Scientist: Our target is the flavodoxin domain-containing protein from Spirochaetaceae. Here are the two starting sequences.

Target: MRVAVVFFAGAKRNKVRDLAQGVADSLERQGHAVTLIDGDQSRNTKLTVYDYLVLGTSVTSPFRGRIDSRIGEFLSQAGNLLGKKSFAFVVNAPFGAQRGLSRLMDFMEREGLFLRFSEILRSREEADQVVRRLKIDR

Starting binder: MKLLEAFEIILSKMKNPEAKKIIEELIEMVKKGESEESIHYYFYSHGAYLDDEAREIYRKYRQ

A model of the two together, with the target as the first chain:
Amino acid sequence: MRVAVVFFAGAKRNKVRDLAQGVADSLERQGHAVTLIDGDQSRNTKLTVYDYLVLGTSVTSPFRGRIDSRIGEFLSQAGNLLGKKSFAFVVNAPFGAQRGLSRLMDFMEREGLFLRFSEILRSREEADQVVRRLKIDR
Amino acid sequence: MKLLEAFEIILSKMKNPEAKKIIEELIEMVKKGESEESIHYYFYSHGAYLDDEAREIYRKYRQ
Repeated sequence: MRVAVVFFAGAKRNKVRDLAQGVADSLERQGHAVTLIDGDQSRNTKLTVYDYLVLGTSVTSPFRGRIDSRIGEFLSQAGNLLGKKSFAFVVNAPFGAQRGLSRLMDFMEREGLFLRFSEILRSREEADQVVRRLKIDR
Repeated sequence: MKLLEAFEIILSKMKNPEAKKIIEELIEMVKKGESEESIHYYFYSHGAYLDDEAREIYRKYRQ
């Protein structure tokens, strides 16, 4: 499958990028054609060509679980995403990660994406373990 | 109690014992009054064991 892994790192770009790369590497080992996209530095990026989307970010407010609201704007400009299969992740945080993941899923569902899986990720090793359990082409 | 109905329907369609356990836990979470956020997280974080039919049913009743 052709997969886009889109990450929105903001000011904490190293950890989000690292986990997004870990997800991408794991999917490539399964035989998928993966494109890693920095959502903060991409304008007018169309996602309609991909068969599957992964979106990843981190919370900007650990307690309140806020995420970058520009994620919704990015998705609204990415073409018709209705029914496109997807996976969401958020980098682990002391409190807000689950709420942040819920917010990310809301953005994705608002744009019509079909969520199949979501997770809070702590490390590249965990990302690989999680992704190896996924059968994204089924 | 739309969520309880959704999970009961999903449970009746599951054949995999692991999937059944996941849905049974979700039913218990609803009965205990667990937050919608917690239920939502549990459902999707265990998504590797579910199929698209389960996801479609959950989405329909959630909205």

Colleague: Everything we say here about structure or binding is computed, not measured: a structure prediction model scores the interface, and each swap is judged from that.

Scientist: The first round is Ser45→Tyr, on the binder's third helix. What does it do?

Colleague: It brings a large predicted loss of binding, so the starting design remains the working design. Ser45 lies lightly against the target's Phe117, Ser118 and Glu119, on a strand. With Tyr45 the model finds no placement it trusts, so there are no new contacts to read. A likely reason is size: a bulky ring replaces a very small side chain close to the target.

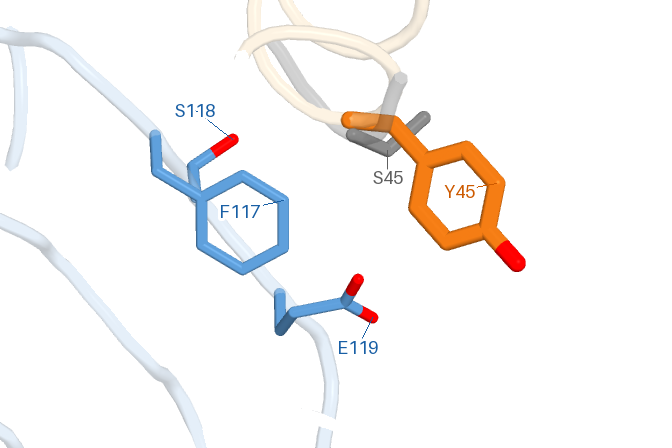
Ser45→Tyr in close-up, old side chain gray, new one orange, with the target's Phe117, Ser118 and Glu119 in blue. Throughout, dashed lines are the polar contacts of just the one model drawn; the discussion ignores those that don't recur across predictions.

Scientist: Next is Arg55→Ala, on the binder's fourth helix. Does trimming that long side chain matter?

Colleague: Predicted binding is unchanged, and the swap isn't kept. Arg55 packs against the target's Phe114 and Arg116 and hydrogen-bonds to the backbone of Arg116, but its positive charge also sits near that of Arg116. Ala55 keeps only the packing on Phe114. Losing a bond while also losing a like-charge clash may roughly cancel out, and the binder's Leu50 picks up a backbone hydrogen bond to Arg116 in the new model.

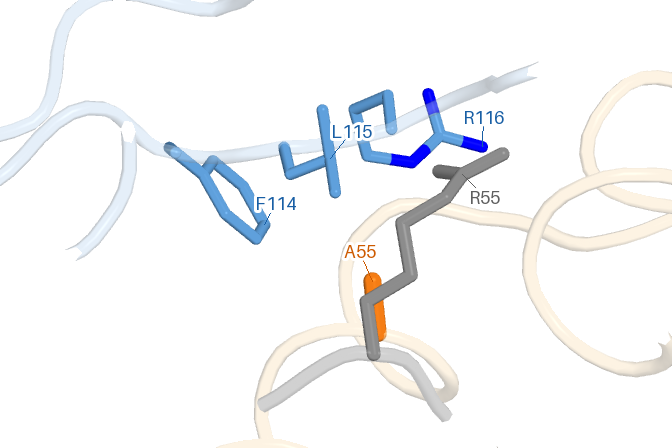
Arg55→Ala in close-up, with the target's Phe114, Leu115 and Arg116.

Scientist: Now a pair on the third helix: Glu37→Ala + His40→Arg. What happens when both go in?

Colleague: Predicted binding is improved, and the pair enters the working design. Glu37 had a salt bridge to the target's Arg99 and packed on Arg99 and Ser102; Ala37 only grazes Gln98 and Ser102. His40 simply packed on Met105. Arg40 keeps that packing, hydrogen-bonds to the backbone of Ser102 and forms salt bridges with Asp106 and Glu109. A positive side chain suits that acidic patch, which may outweigh the lost salt bridge, but this round can't divide the credit between the two swaps.

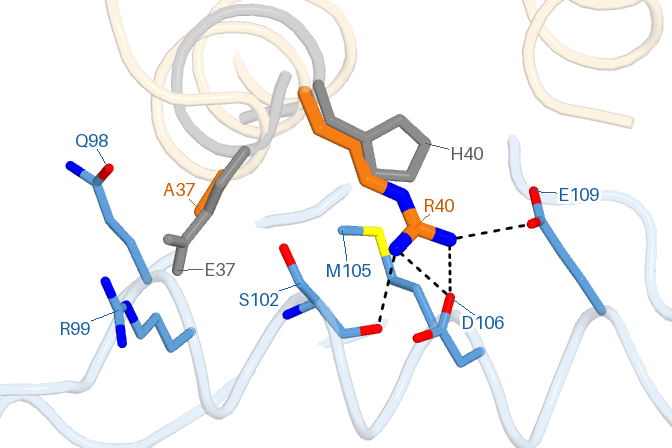
Glu37→Ala + His40→Arg in close-up, with the target's Gln98, Arg99, Ser102, Met105, Asp106 and Glu109.

Scientist: With Ala37 and Arg40 in place, the next swap is far from the target: Ala19→Gly, on the second helix. Can it register at all?

Colleague: It does: the Gly19 version is a better predicted binder and becomes the working design. Neither Ala19 nor Gly19 has a steady contact with the target. The one change at the interface is a new hydrogen bond from the backbone of the binder's Ala37 to the target's Gln98. The contacts don't explain why a swap at position 19 should lead to that, so the gain is best left unexplained.

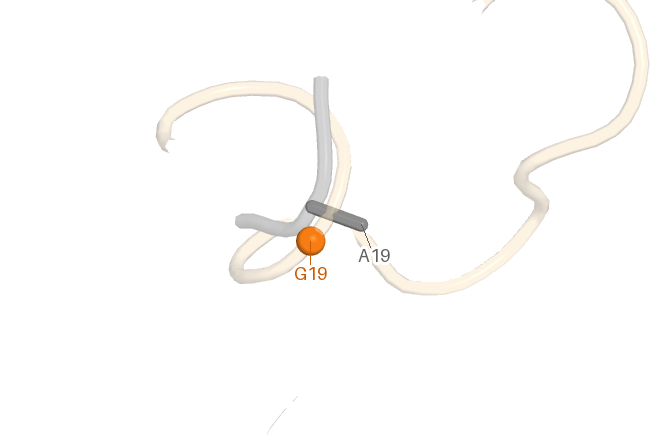
Ala19→Gly in close-up, with no target residue close enough to be drawn.

Scientist: Back to the third helix, then. How does Tyr41→His fare?

Colleague: Predicted binding is unchanged, so Tyr41 stays. Tyr41 packs on the target's Gln98, Leu101 and Ile120 and hydrogen-bonds to Glu119. His41 does all of that and adds a hydrogen bond to Gln98, while the hydrogen bonds to Gln98 from the binder's Ala37 and Ser38 disappear. Histidine is also a ring with polar atoms, which probably lets it stand in for tyrosine here.

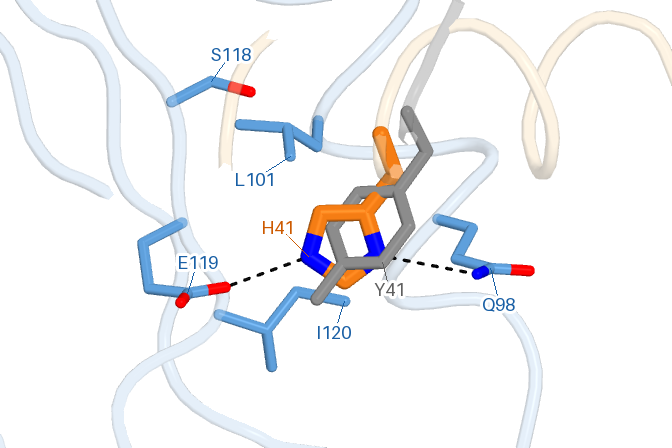
Tyr41→His in close-up, with the target's Gln98, Leu101, Ser118, Glu119 and Ile120.

Scientist: What if that position loses its polarity altogether, with Tyr41→Leu?

Colleague: That is a large predicted loss, and the working design stands. Leu41 still packs on the target's Gln98 and Leu101, and reaches Met105, but it no longer touches Ile120 and cannot make the hydrogen bond to Glu119. The bonds to Gln98 from Ala37 and Ser38 go too. Greasy contact alone seems not to be enough at 41; the side chain probably needs a polar group as well.

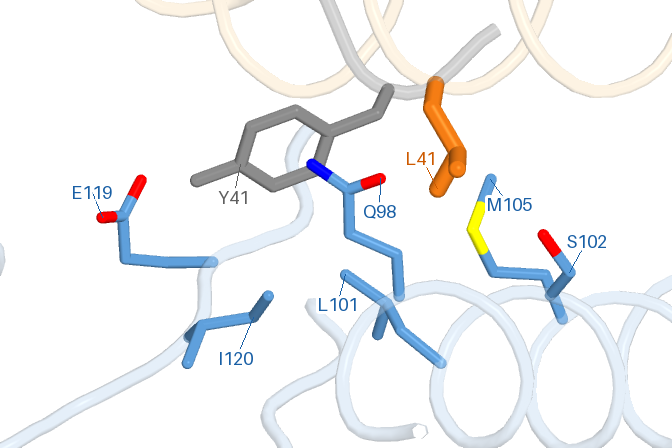
Tyr41→Leu in close-up, with the target's Gln98, Leu101, Ser102, Met105, Glu119 and Ile120.

Scientist: On the fourth helix, Arg59→Gln removes a positive charge. Is it missed?

Colleague: Apparently not. Predicted binding is unchanged and Arg59 is retained. Arg59 packs on the target's Phe114, and Gln59 does the same. The charge wasn't paired with anything on the target, which may be why neutralizing it costs so little.

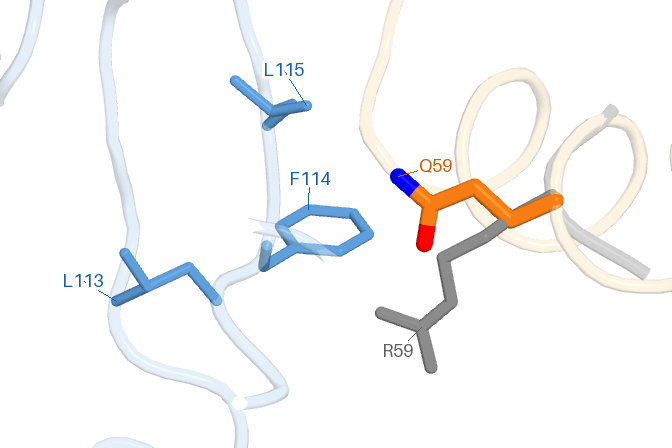
Arg59→Gln in close-up, with the target's Leu113, Phe114 and Leu115.

Scientist: Ser45→Tyr comes round again, this time on the working design with Ala37, Arg40 and Gly19. Does the new setting change the answer?

Colleague: No, the predicted loss is large again, and Ser45 stays. This time the model does place Tyr45, packed on the target's Glu119. But Tyr41 loses its hydrogen bond to that same Glu119, and Ala37 and Ser38 lose theirs to Gln98. The extra bulk probably disturbs neighbors that were already well placed.

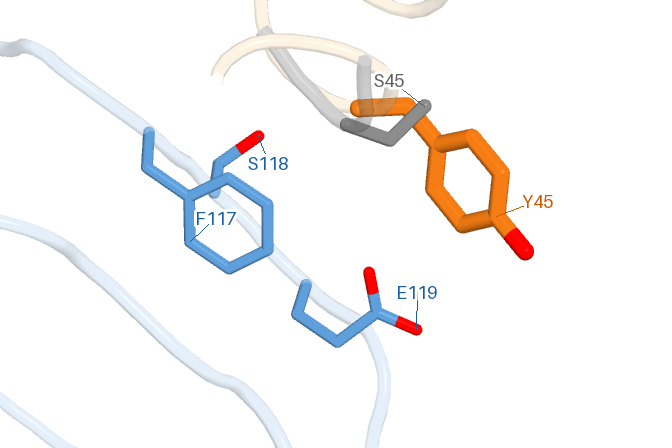
Ser45→Tyr on the later working design, with the target's Phe117, Ser118 and Glu119.

Scientist: Two swaps we've seen singly now go in together: Tyr41→His + Arg55→Ala. Do they add up to anything?

Colleague: Predicted binding is unchanged, and neither is adopted. His41 packs on the target's Gln98, Leu101 and Ser102 and hydrogen-bonds to the backbone of Gln98, but gives up Ile120 and Glu119. Ala55 keeps its packing on Phe114 and drops the contacts with Arg116. Elsewhere, Arg40 gains a hydrogen bond to Ser102 and Tyr44 packs on Phe117 and Arg116. Those gains may offset the losses, though the pair can't show which swap does what.

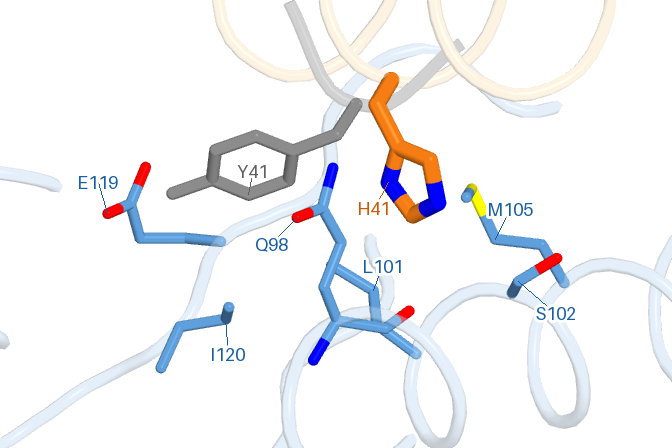
Tyr41→His + Arg55→Ala, drawn around position 41 with the target's Gln98, Leu101, Ser102, Met105, Glu119 and Ile120.

Scientist: Then a test of one half of the earlier pair: Arg40→His, with Ala37 left alone. How much rides on that arginine?

Colleague: A great deal, by this prediction: the loss is large, so Arg40 stays. It had been hydrogen-bonding to the backbone of the target's Ser102, packing on Met105 and pairing with Asp106 and Glu109. With His40 the model offers no placement it trusts. Histidine is shorter and carries a full positive charge less readily, so it is probably a weak partner for two acids. Arg40 clearly matters in this setting; what Glu37→Ala did by itself is still unknown.

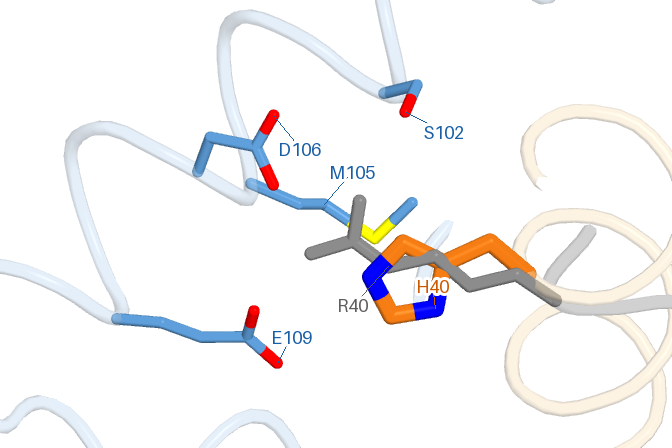
Arg40→His in close-up, with the target's Ser102, Met105, Asp106 and Glu109.

Scientist: Position 41 again, now with a charge: Tyr41→Lys. Does the nearby Glu119 welcome it?

Colleague: The prediction says otherwise, with a large loss; Tyr41 is kept. No trustworthy placement comes out for Lys41, so we can't see whether it reaches Glu119. What does go is the aromatic ring that packed on the target's Gln98, Leu101 and Ile120, and a flexible charged chain is probably a poor replacement for it.

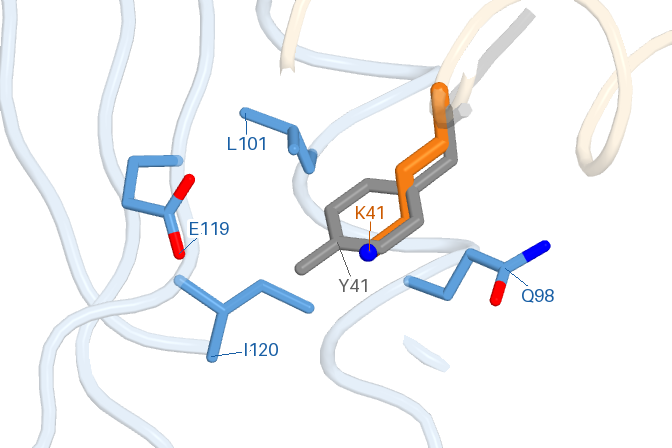
Tyr41→Lys in close-up, with the target's Gln98, Leu101, Glu119 and Ile120.

Scientist: Next door is Ser38→Ala, which strips out a hydroxyl. Is its hydrogen bond worth much?

Colleague: Little, it seems: predicted binding is unchanged, and the working design keeps Ser38. Ser38 hydrogen-bonds to the target's Gln98, whereas Ala38 just brushes against it. The backbone bond from Ala37 to Gln98 vanishes as well. Both bonds also come and go in other rounds with no change in outcome, so they are probably minor.

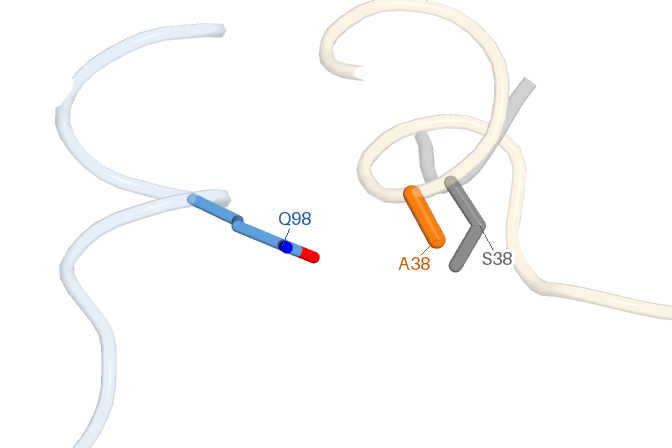
Ser38→Ala in close-up, with the target's Gln98.

Scientist: Further along the third helix, Ala48→Trp puts in the largest side chain there is. Does it find something to hold?

Colleague: It finds contacts, but predicted binding is unchanged and Ala48 remains. Ala48 lies loosely by the target's Phe117, Arg133 and Leu134. Trp48 packs properly on Phe117 and Arg133, while Ala37 loses its backbone bond to Gln98. So there is room for bulk at 48, but the added surface apparently buys nothing overall.

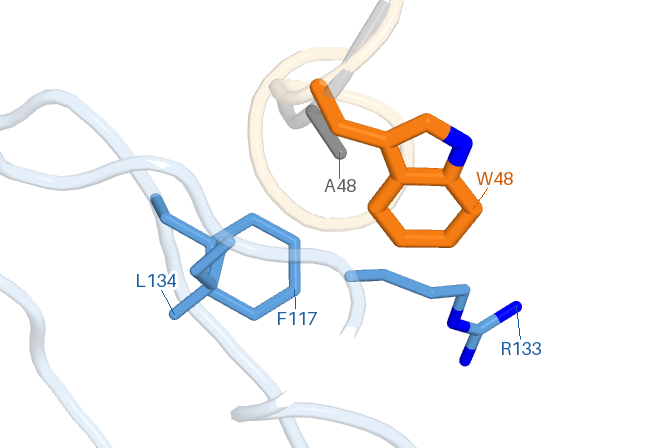
Ala48→Trp in close-up, with the target's Phe117, Arg133 and Leu134.

Scientist: Another pair, both on the fourth helix: Glu56→Asn + Arg62→Glu. What comes of it?

Colleague: A poorer predicted binder, so neither swap is taken up. Asn56 packs on the target's Phe114 just as Glu56 did. At 62 the change is sharper: Arg62 makes salt bridges with Asp106 and Glu109, while Glu62 sets a negative charge near Glu109. That repulsion is the likelier cause, but the two swaps were never separated.

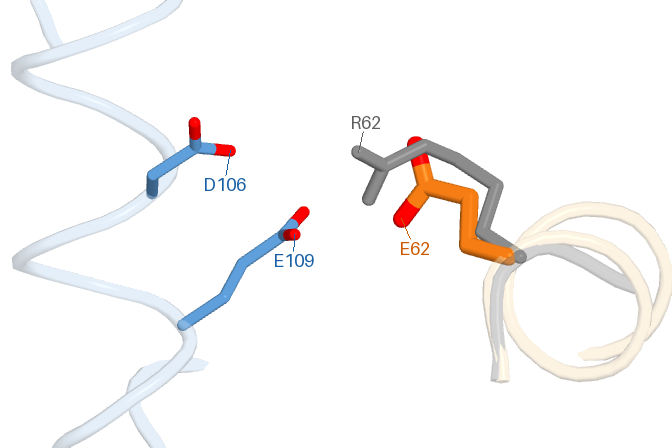
The Arg62→Glu part of Glu56→Asn + Arg62→Glu, with the target's Asp106 and Glu109.

Scientist: Position 37 holds a small alanine now. What does Ala37→Leu do?

Colleague: Predicted binding is improved, and Leu37 joins the working design. Ala37 offered only a backbone hydrogen bond to the target's Gln98. Leu37 packs its side chain on Gln98 and Arg99, and Arg40 gains a hydrogen bond to Ser102, though Ser38 loses its bond to Gln98. The larger nonpolar side chain probably covers more of the target's helix.

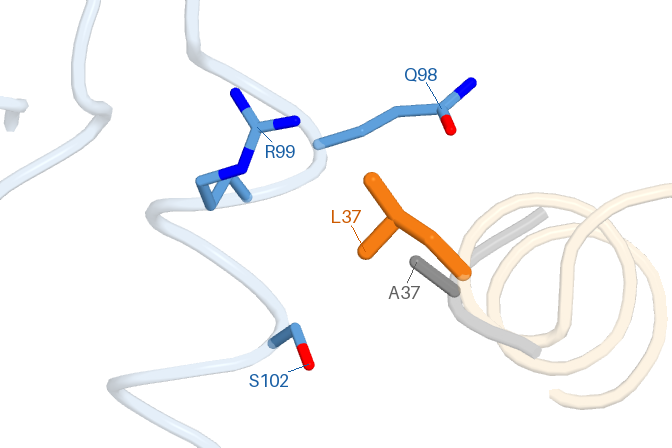
Ala37→Leu in close-up, with the target's Gln98, Arg99 and Ser102.

Scientist: With Leu37 in, Ala48→Asp puts an acid near the target's Arg133. Does the charge pay?

Colleague: Not visibly: predicted binding is unchanged, and Ala48 stays. Ala48 packs on Arg133; Asp48 packs on both Phe117 and Arg133 and forms a salt bridge with Arg133. Opposite charges do meet, but a salt bridge exposed to water often adds little, which may be the case here.

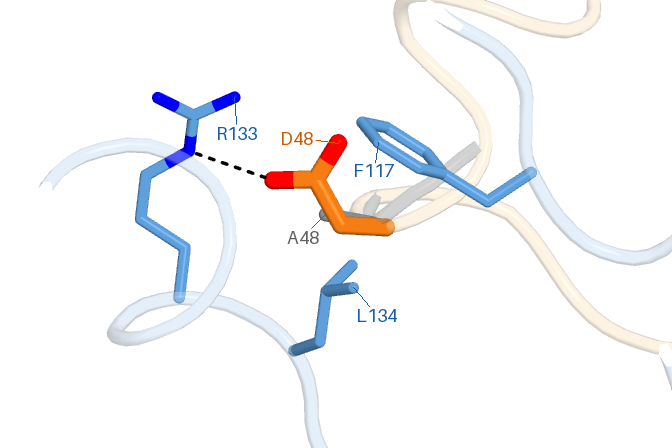
Ala48→Asp in close-up, with the target's Phe117, Arg133 and Leu134.

Scientist: Tyr41→His returns, now alongside Leu37. Is histidine still an even trade?

Colleague: Not any more. Predicted binding is reduced, and Tyr41 holds its place. In this setting Tyr41 packs on the target's Gln98, Leu101, Glu119 and Ile120 and hydrogen-bonds to Glu119. His41 keeps only the packing on Gln98 and Ile120. Histidine seems to pass when it holds enough of tyrosine's contacts or others make up for them, and here neither happens.

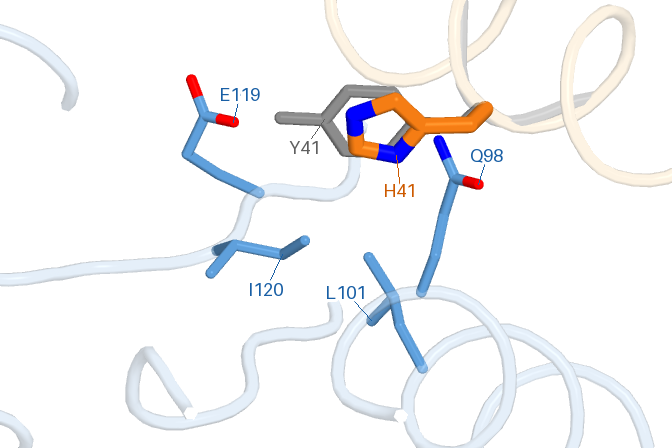
Tyr41→His on the design with Leu37, with the target's Gln98, Leu101, Glu119 and Ile120.

Scientist: And Arg59→Gln, also repeated with Leu37 present?

Colleague: Unchanged in predicted binding, as before, so Arg59 stays. Arg59 now touches the target's Glu109, Gly112, Leu113 and Phe114 only lightly, and Gln59 has much the same loose contacts, minus Gly112. A side chain that holds so little probably has little to lose.

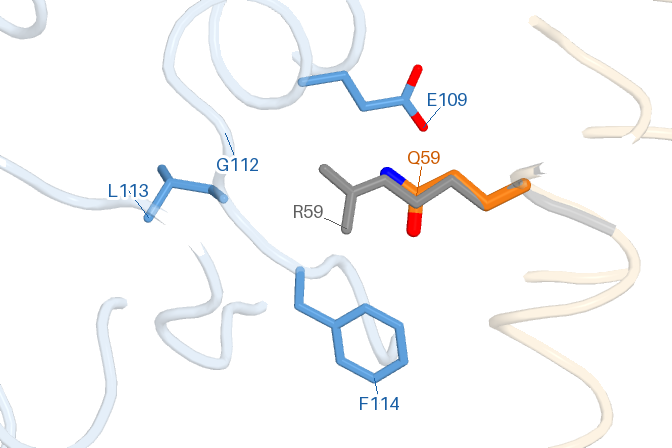
Arg59→Gln on the design with Leu37, with the target's Glu109, Gly112, Leu113 and Phe114.

Scientist: Arg55→Ala is back too. Does Leu37 alter that one?

Colleague: No, predicted binding is unchanged and the working design stands. Ala55 again keeps the packing on the target's Phe114 and loses the packing and hydrogen bond at Arg116, along with the like-charge contact. The backbones of the binder's Gly47 and Leu50 gain hydrogen bonds to Arg116, which may help make up the difference.

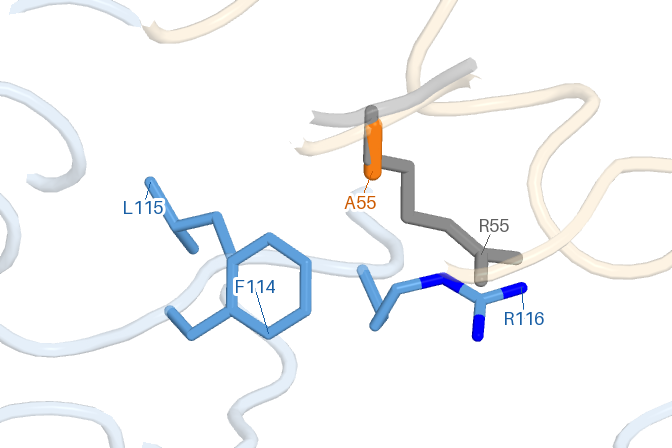
Arg55→Ala on the design with Leu37, with the target's Phe114, Leu115 and Arg116.

Scientist: So which design comes out on top, and how far has it moved from the start?

Colleague: The best is the one with Gly19, Leu37 and Arg40, a far better predicted binder than the starting design.

Final binder: MKLLEAFEIILSKMKNPEGKKIIEELIEMVKKGESELSIRYYFYSHGAYLDDEAREIYRKYRQ

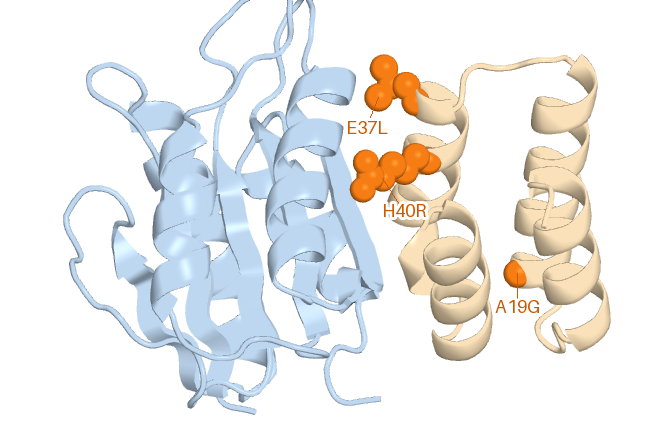
The whole final complex, target pale blue and binder pale orange, with the side chains that differ from the start as orange spheres.

Scientist: What does this target want from a binder, then?

Colleague: The predictions favor a third helix that lies along the target's helix from Gln98 to Glu109 and reaches the strand beside it. At 37 they favor a nonpolar side chain with some size: leucine over alanine, though glutamate was only replaced together with His40. At 40 they favor arginine, which can meet Ser102, Met105, Asp106 and Glu109. At 41 they favor tyrosine, an aromatic ring that also hydrogen-bonds to Glu119; histidine is an uneven substitute, and leucine and lysine do badly.

Scientist: And what should a designer avoid or leave alone?

Colleague: Avoid tyrosine at 45, where the small serine does better in both settings. Be wary of negative charge at 62, close to Glu109, although that evidence comes from a pair. Positions 38, 48, 55 and 59 tolerate the swaps tried, so they look like places to adjust other properties rather than to seek affinity. Tyr44 and Asp52 also touch the target in the model, on Met105 and Leu115 and on Phe114 and Arg116, but they were never varied. Gly19 is favored for reasons the contacts don't show, so it shouldn't be turned into a rule.